Designing a nanobody against a phage tail tube protein

The target is a phage tail tube protein from bacteria, possibly a single domain of it: MTMYIGRAKITFDGTELDSAPGAKITLGGVKRTPVTTMYKVGYSESLVPATIECEIAVSDATPLETIRQIAGATVVFRTDIGKSWMVANAFVEDPLAITAKEGGKMTVKLTGDPAEAV

The starting binder is a nanobody of 120 residues: QGQLVESGGGLVQPGGSLRLSCADAGDTFSENSHAWYRQAPGKERELVARIDNRGYAFYADFVKGRFTISRDNAKSTLYLQMNSLKPEDTAMYYCARFVRRGRLSAHAYWGQGTRVTVSA

In silico complex, binder last:
């Protein structure tokens, strides 16, 4: 039986984020950029970070200050099909913004070293 | 070069234990993250455990609960305590040191490895 990805669980330093469906990981690693001349096509290489983007349901149990202070954390993105990635040295780049309304959520973007399958 | 030296590998029966050591002669030991990786024949190298400069330990799902990563900053030595060993744990085990050289510039330094064989 083939299983397809549906949901992901995100932790930072072992603490689970209460993330909404639709969390996204960009694995990072080597990026190759085409270099075209009049006579041939080659490429250049660069290293790009991993990113994890998610929306967090905010409740009285949400560790907002801990999330705000993420710098140098170990983040794990676990899928419901058994595939998981670890992102080392992760940090939150942008100030957090919370909308105070019914069903309000907070978008969190974590950035770190290129992802490793775990 | 050759700044990381693993030891403690060997042949052990299923259910047995081994303790791997990695001497890291670098003078910034406590400031770096360290890890154990393994590579079985015909397979890709895979992370076993990582410990960062804060002391936070992360374990791959397949070894969590059986292995413990630790380090002794005074001795500049990384350890992996391996319990309840299974035949599928048979591999070359490598220690690694990760040195930050910029925002995304982490460089890995590798030891030569120590062999672990688990067989009846």
């Amino acid at each position: 039986m083939t299983m397809y990805i549906g949901r992901a669980k995100i932790t930072f330093d072992g603490t689970e984020l209460d993330s909404a469906p639709g969390a996204k990981i960009t694995l990072g690693g080597v990026k190759r950029t085409p270099v075209t001349t009049m006579y041939k096509v080659g490429y250049s290489e660069s290293l790009v970070p991993a990113t994890i983007e998610c929306e967090i349901a905010v409740s009285d149990a949400t560790p907002l200050e801990t999330i705000r202070q993420i710098a140098g954390a170990t983040v794990v993105f676990r899928t419901d099909i058994g595939k998981s990635w670890m992102v080392a040295n992760a940090f939150v780049e942008d100030p957090l913004a919370i909308t105070a309304k019914e069903g309000g959520k907070m978008t969190v973007k974590l950035t770190g070293d290129p992802a490793e399958a775990v | 070069q050759g700044q990381l030296v693993e030891s403690g590998g060997g042949l052990v029966q299923p259910g047995g234990s081994l303790r791997l050591s990695c001497a890291d002669a670098g003078d910034t030991f406590s400031e770096n993250s360290h890890a154990w990786y393994r590579q079985a024949p015909g397979k890709e190298r895979e992370l076993v455990a990582r410990i960062d400069n804060r002391g936070y330990a992360f374990y791959a799902d397949f070894v969590k609960g059986r292995f413990t990563i630790s380090r002794d900053n005074a001795k500049s030595t990384l350890y992996l305590q391996m319990n309840s060993l299974k035949p599928e744990d048979t591999a070359m085990y490598y220690c690694a040191r990760f040195v930050r050289r910029g925002r995304l510039s982490a460089h890995a330094y590798w030891g030569q490895g120590t062999r672990v064989t688990v067989s009846a």

Nothing here comes from a binding experiment, and every structure and outcome is a prediction. Residues are numbered sequentially along each chain, not by an antibody scheme.

The site on the target combines strand residues, including T74, V76, M86, A88 and F91, with loops bearing the acidic D13, D113 and E116. The nanobody meets it with its CDR2 and CDR3 loops and part of its framework. Each variant is made from and compared with the reference, the best design so far, which is initially the starting binder.

Binder R50, in CDR2, grazes target M86, A88 and N89. Is the R50G variant predicted to be the better binder?

Result: No, it is predicted to be far worse, and no reliable binding pose emerges. Arginine may support the surrounding binder structure, but its light contacts do not explain so large a loss.

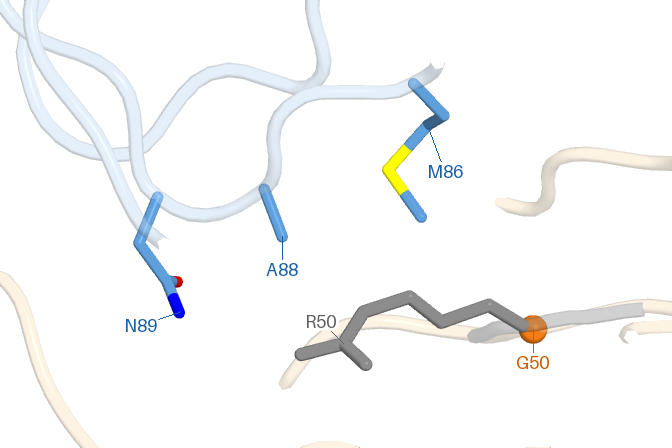
R50G is overlaid on the reference pose near target M86, A88 and N89, with the old side chain gray, the new one orange and target residues blue. Throughout, dashed lines are the polar contacts of just the one model drawn; the description keeps to bonds found in a majority of the models.

In CDR2, binder R54 forms a salt bridge with target D13 and a hydrogen bond to the G72 backbone, while binder F58 rests on target T74, V76, M86 and V118. Should R54G with F58P be considered a gain-of-binding variant?

Result: No, predicted binding falls sharply, and the binder cannot be placed with confidence. The pair removes a charged anchor and an aromatic ring, and proline may distort the backbone. Either substitution could be responsible.

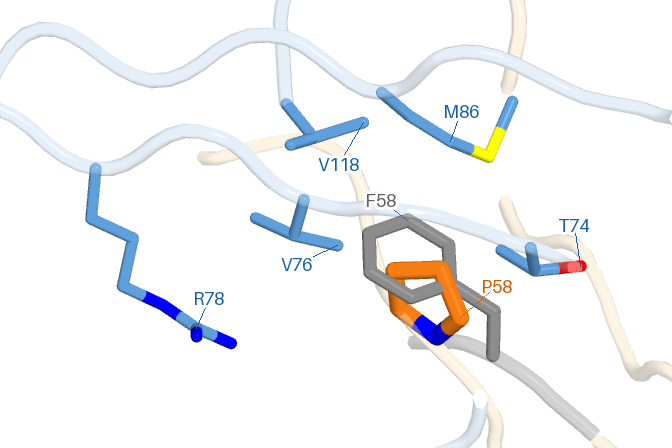
F58P is shown with target T74, V76, R78, M86 and V118.

Which direction does binding move with R50W, which puts a bulky ring where the binder's arginine brushes target M86, A88 and N89?

Result: Steeply downward in the prediction, with no dependable pose. Size alone apparently cannot replace arginine's charge or flexible shape.

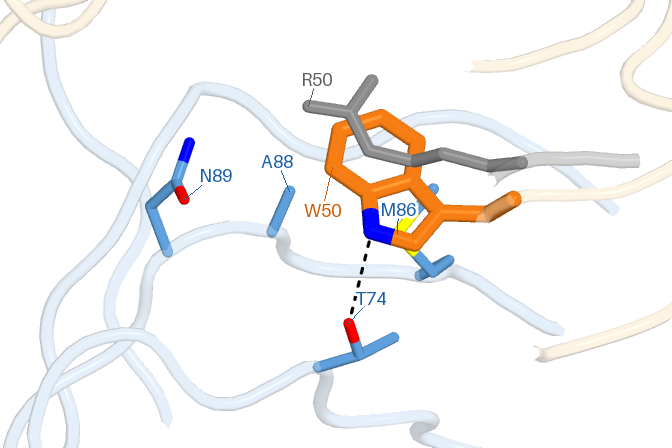
R50W is shown with target T74, M86, A88 and N89.

Binder R50 skims target M86. Binder Y56, in CDR2, lies against target D13 and T74 and hydrogen-bonds to the G14 backbone, while binder R100, in CDR3, pairs with target D113. Is the variant with R50K, Y56E and R100L predicted to bind better?

Result: No, it is predicted to be far worse, and its pose is uncertain. Adding an acid near target D13 and removing the partner of D113 could both hurt, so lysine at position 50 cannot be judged separately.

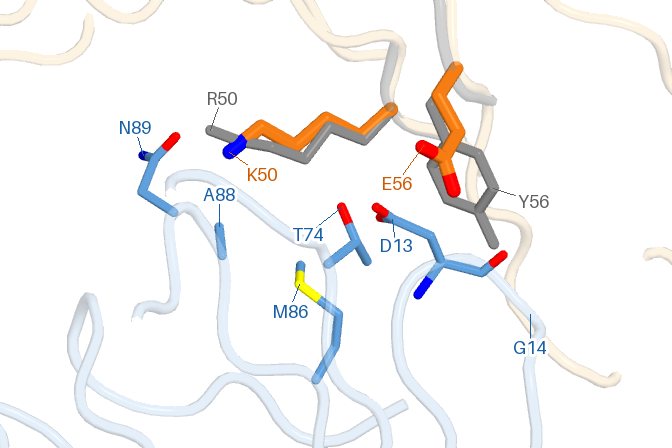
R50K and Y56E are overlaid on the reference pose near target D13, G14, T74, M86, A88 and N89.

Binder A106, in CDR3, just reaches target D113, as binder R50 does target M86, A88 and N89. Does R50P with A106R count as a gain of binding?

Result: No, the modelled loss is large, leaving no credible pose. Proline may disturb the start of CDR2, and any effect of arginine near target D113 cannot be separated from that.

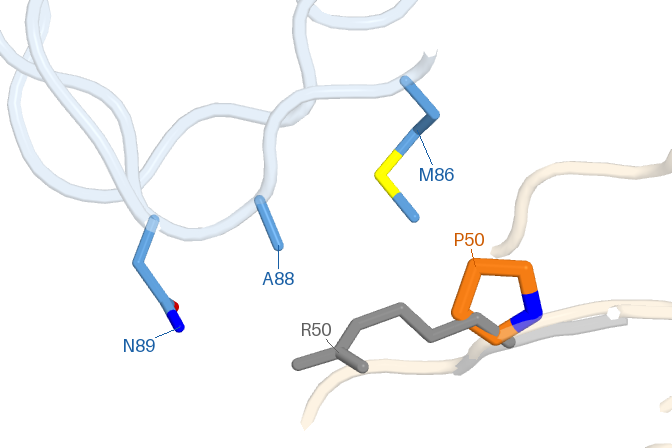
R50P is overlaid on the reference pose beside target M86, A88 and N89.

Binder F58 covers target T74, V76, M86 and V118, and binder L104, in CDR3, leans on target P49. Which direction does binding move with F58V and L104Y?

Result: Downward, as predicted. V58 keeps the hydrophobic contacts but loses target T74, and Y104 meets target F91 instead of P49. Binder R50 and Y56 settle against target M86 and G14, respectively. However, the framework loses the packing of Y37 against target E116 and the salt bridge from D61 to target R78, which may outweigh those additions.

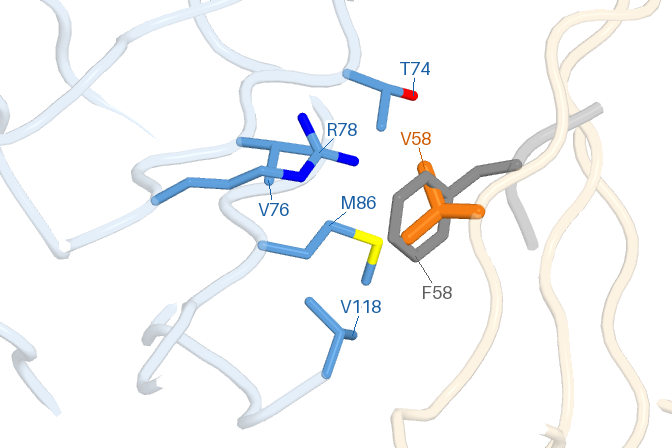
F58V is shown with target T74, V76, R78, M86 and V118.

Y56K replaces the binder ring that contacts target D13, G14 and T74 with a flexible, positive chain. Is this variant predicted to be the better binder?

Result: No, it is predicted to be far worse, without a trustworthy pose. Although lysine could complement target D13, the position seems to depend more on tyrosine's flat packing surface.

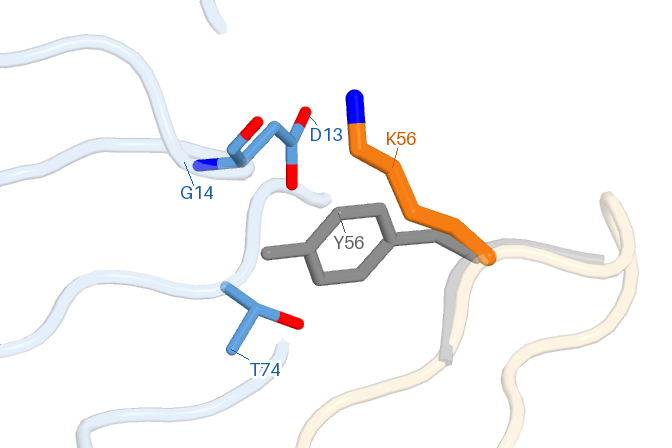
Y56K is overlaid on the reference pose near target D13, G14 and T74.

Y56N puts a short, neutral amide in place of the same ring beside target D13, G14 and T74. Should it be considered a gain-of-binding variant?

Result: No, computed binding drops heavily, and the pose is again unresolved. With both lysine and asparagine faring badly, loss of the ring is the likely common cause.

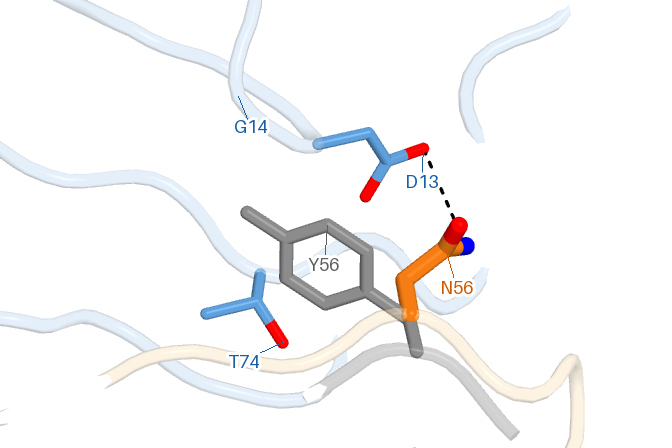
Y56N is shown with target D13, G14 and T74.

Binder R50 and A106 lightly touch target M86 and D113, respectively, and binder Y56 sits on target D13 and T74. Which way does binding move with R50M, Y56Q and A106R?

Result: Far downward in the model, with no convincing pose. Losing the tyrosine could be enough, though the substitutions are not separated here. The starting binder remains the reference.

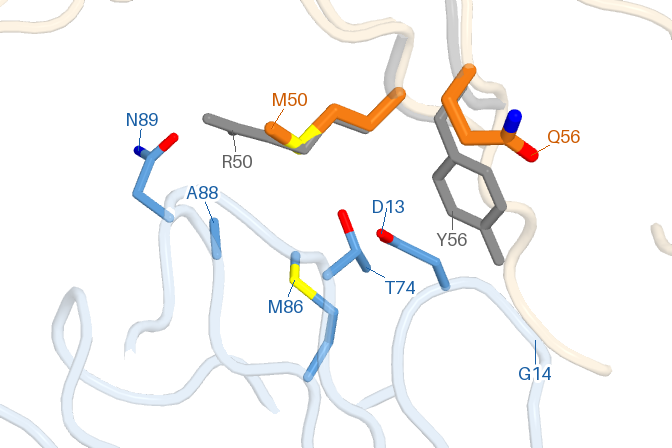
Y56Q and R50M are overlaid on the reference pose near target D13, G14, T74, M86, A88 and N89.

Binder D52, in CDR2, makes only glancing contact with target G72 and T74, while binder F58 spans target T74, V76, M86 and V118. Is D52N with F58V predicted to be the better binder?

Result: Yes, it is predicted to be better and becomes the reference. N52 hydrogen-bonds to target D13 and T74, and V58 retains phenylalanine's partners. Binder R50 now presses on target M86 and A88, and binder R54 bonds to the target A71 backbone, although the hydrogen bond to target G14 and the salt bridge to R78 are lost. Exchanging an acid for a hydrogen-bond donor beside target D13 plausibly helps.

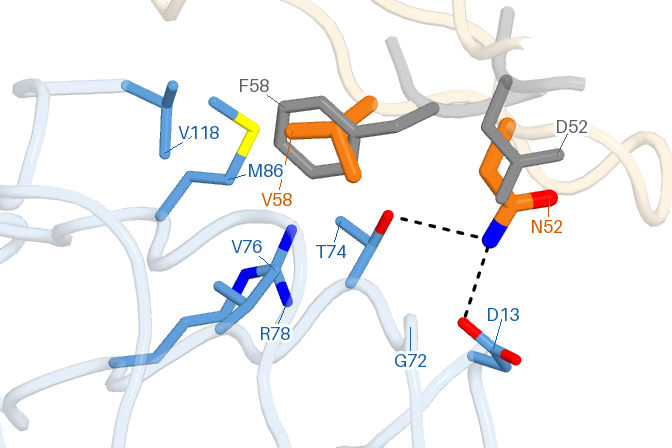
F58V and D52N are shown with target D13, G72, T74, V76, M86 and V118.

In this reference, binder L104 has no lasting contact with the target. Should L104Y be considered a gain-of-binding variant?

Result: No, the predicted effect is neutral, and the substitution is not kept. Tyrosine reaches target P49, F91 and T111, but the added contact brings no clear advantage.

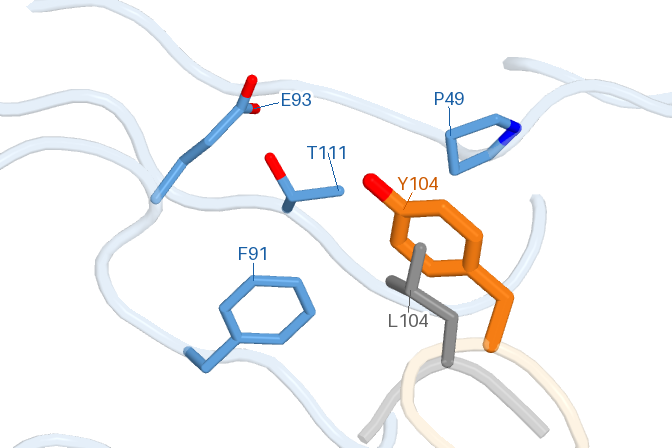
L104Y is shown with target P49, F91, E93 and T111.

Binder N52 hydrogen-bonds to target D13 and T74. Which direction does binding move with the reversal N52D?

Result: Downward in the prediction, so N52 stays. Aspartate keeps the bond to target T74 but puts a negative charge beside D13. Binder R50 leaves target A88, and binder R54 loses target A71. New contacts from binder L47 to target E116 and binder R100 to target D113 do not compensate. This isolates the value of asparagine, probably as a hydrogen bond in place of repulsion.

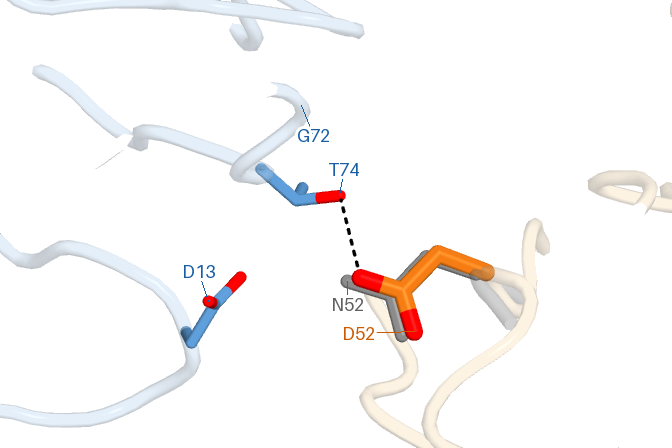
N52D is shown with target D13, G72 and T74.

Binder E31 in CDR1 and H107 in CDR3 lack steady target partners, while binder A106 grazes target N89 and D113. Is the variant with E31R, A106S and H107K predicted to bind better?

Result: No, it is predicted to be comparable, and the reference stands. S106 hydrogen-bonds to target D113. R31 and K107 find no regular partners, which may be why the extra positive charge achieves little.

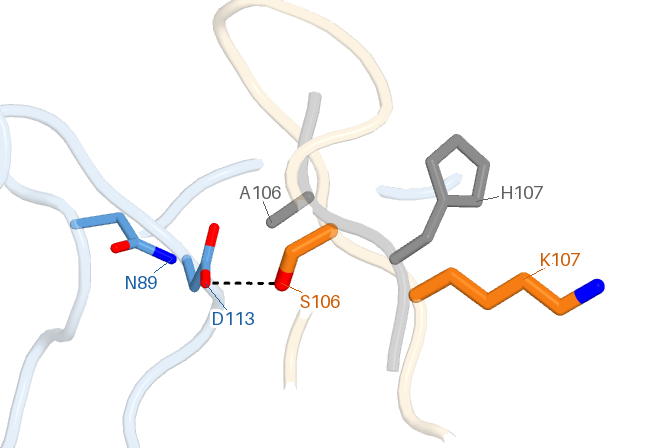
A106S and H107K are shown with target N89 and D113.

Binder V58 contacts target T74, V76, M86 and V118, whereas binder N53, in CDR2, and L104 have no persistent contacts. Do N53S, V58W and L104Y together give a gain of binding?

Result: Yes, predicted binding improves, and all three enter the reference. W58 lies on target V76, M86 and V118, Y104 covers target P49, F91 and T111, and S53 stays unengaged. Binder Y56 bonds to the target G14 backbone again, and binder R100 pairs with target D113. Binder R54 trades its hydrogen bond to target G72 for packing, while binder R50 loses target A88. Tryptophan may fill the hydrophobic patch better, but no variant isolates it.

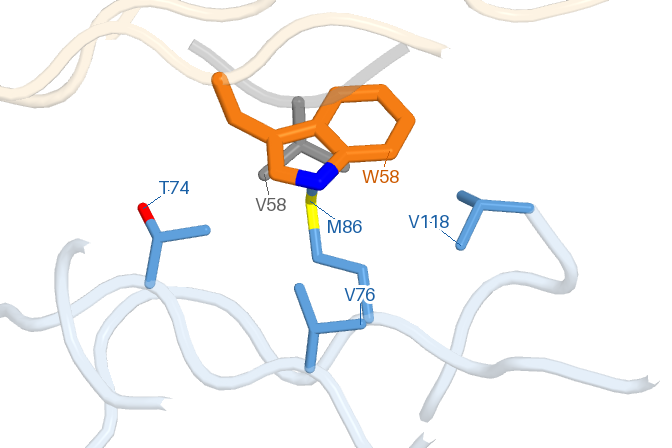
V58W is shown with target T74, V76, M86 and V118.

Binder S33, in CDR1, makes no consistent contact with the target. Which direction does binding move with S33D?

Result: Upward in the prediction, making this the reference. D33 only brushes target A88, while binder R100 gains packing against target N89. The acid might help position a binder arginine, but the contacts do not establish a cause.

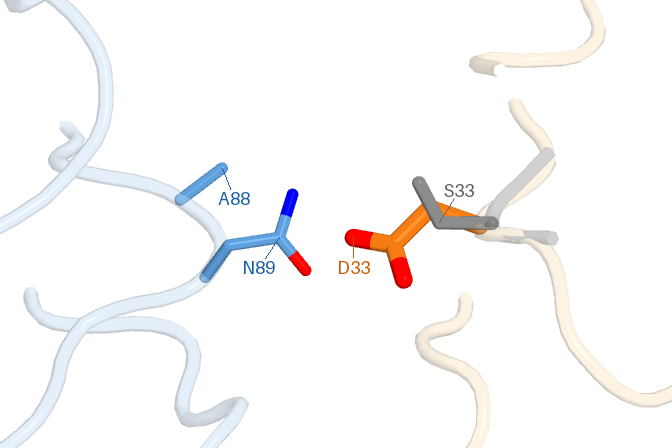
S33D is shown with target A88 and N89.

Binder N52 hydrogen-bonds to target D13 and T74, and binder Y56 lies across target D13, G14 and T74. Is N52R with Y56N predicted to be the better binder?

Result: No, it is predicted to be far worse, with no reliable pose, and is set aside. Arginine may crowd the space that suits asparagine, though Y56N was already damaging alone.

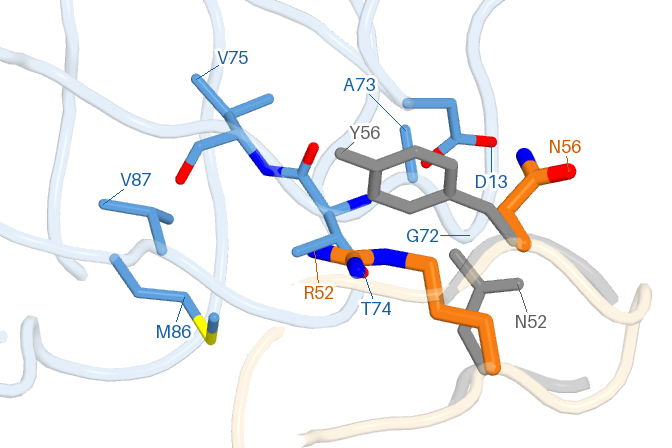
N52R and Y56N are overlaid on the reference pose near target D13, G72, T74 and M86.

Binder A106 sits at the edge of contact with target D113. Should A106S alone be considered a gain-of-binding variant?

Result: No, predicted binding is about the same, and alanine stays. Serine hydrogen-bonds to target N89 and D113, but these bonds may merely replace ones made with water.

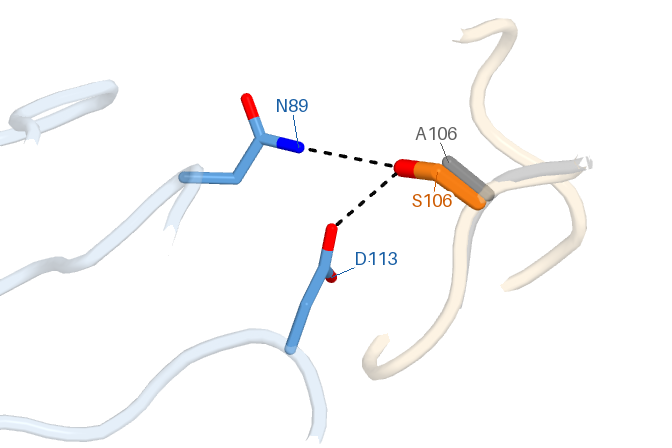
A106S is shown with target N89 and D113.

The best design overall carries S33D, D52N, N53S, F58W and L104Y. It has a confidently modelled interface and is predicted to bind far better than the start. Its sequence is: QGQLVESGGGLVQPGGSLRLSCADAGDTFSENDHAWYRQAPGKERELVARINSRGYAWYADFVKGRFTISRDNAKSTLYLQMNSLKPEDTAMYYCARFVRRGRYSAHAYWGQGTRVTVSA

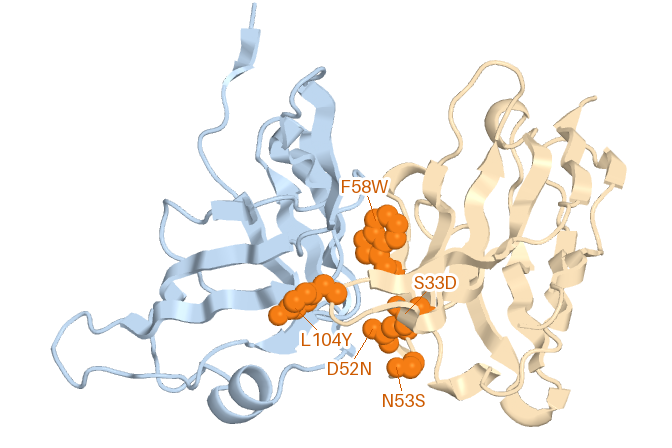
The final complex shows the target in pale blue and the binder in pale orange, with side chains that differ from the start as orange spheres.

What does this target want from a binder? The predictions favor a CDR2 fitted around target D13 and T74, with a neutral amide at binder position 52 for hydrogen bonds, arginine at 54 for a salt bridge and tyrosine at 56 for packing. They also favor arginine at 50, against target M86, and a hydrophobic residue at 58 over target V76, M86 and V118. That residue is tryptophan in the best design, though phenylalanine and valine also fit.

Around this core, binder R100 pairs with target D113, which also bonds to the binder S105 backbone. Framework Y37, L47 and D61 engage target E116, M86 and R78, respectively. Aspartate at binder position 33 is favored despite little direct contact, whereas Y104 and S106 each add contacts without a predicted gain on their own.

The predictions argue against an acid at binder position 52, against exchanging Y56 for a nonaromatic polar or charged residue, against combining R54G with F58P, and against replacing R50, however modest its contacts look.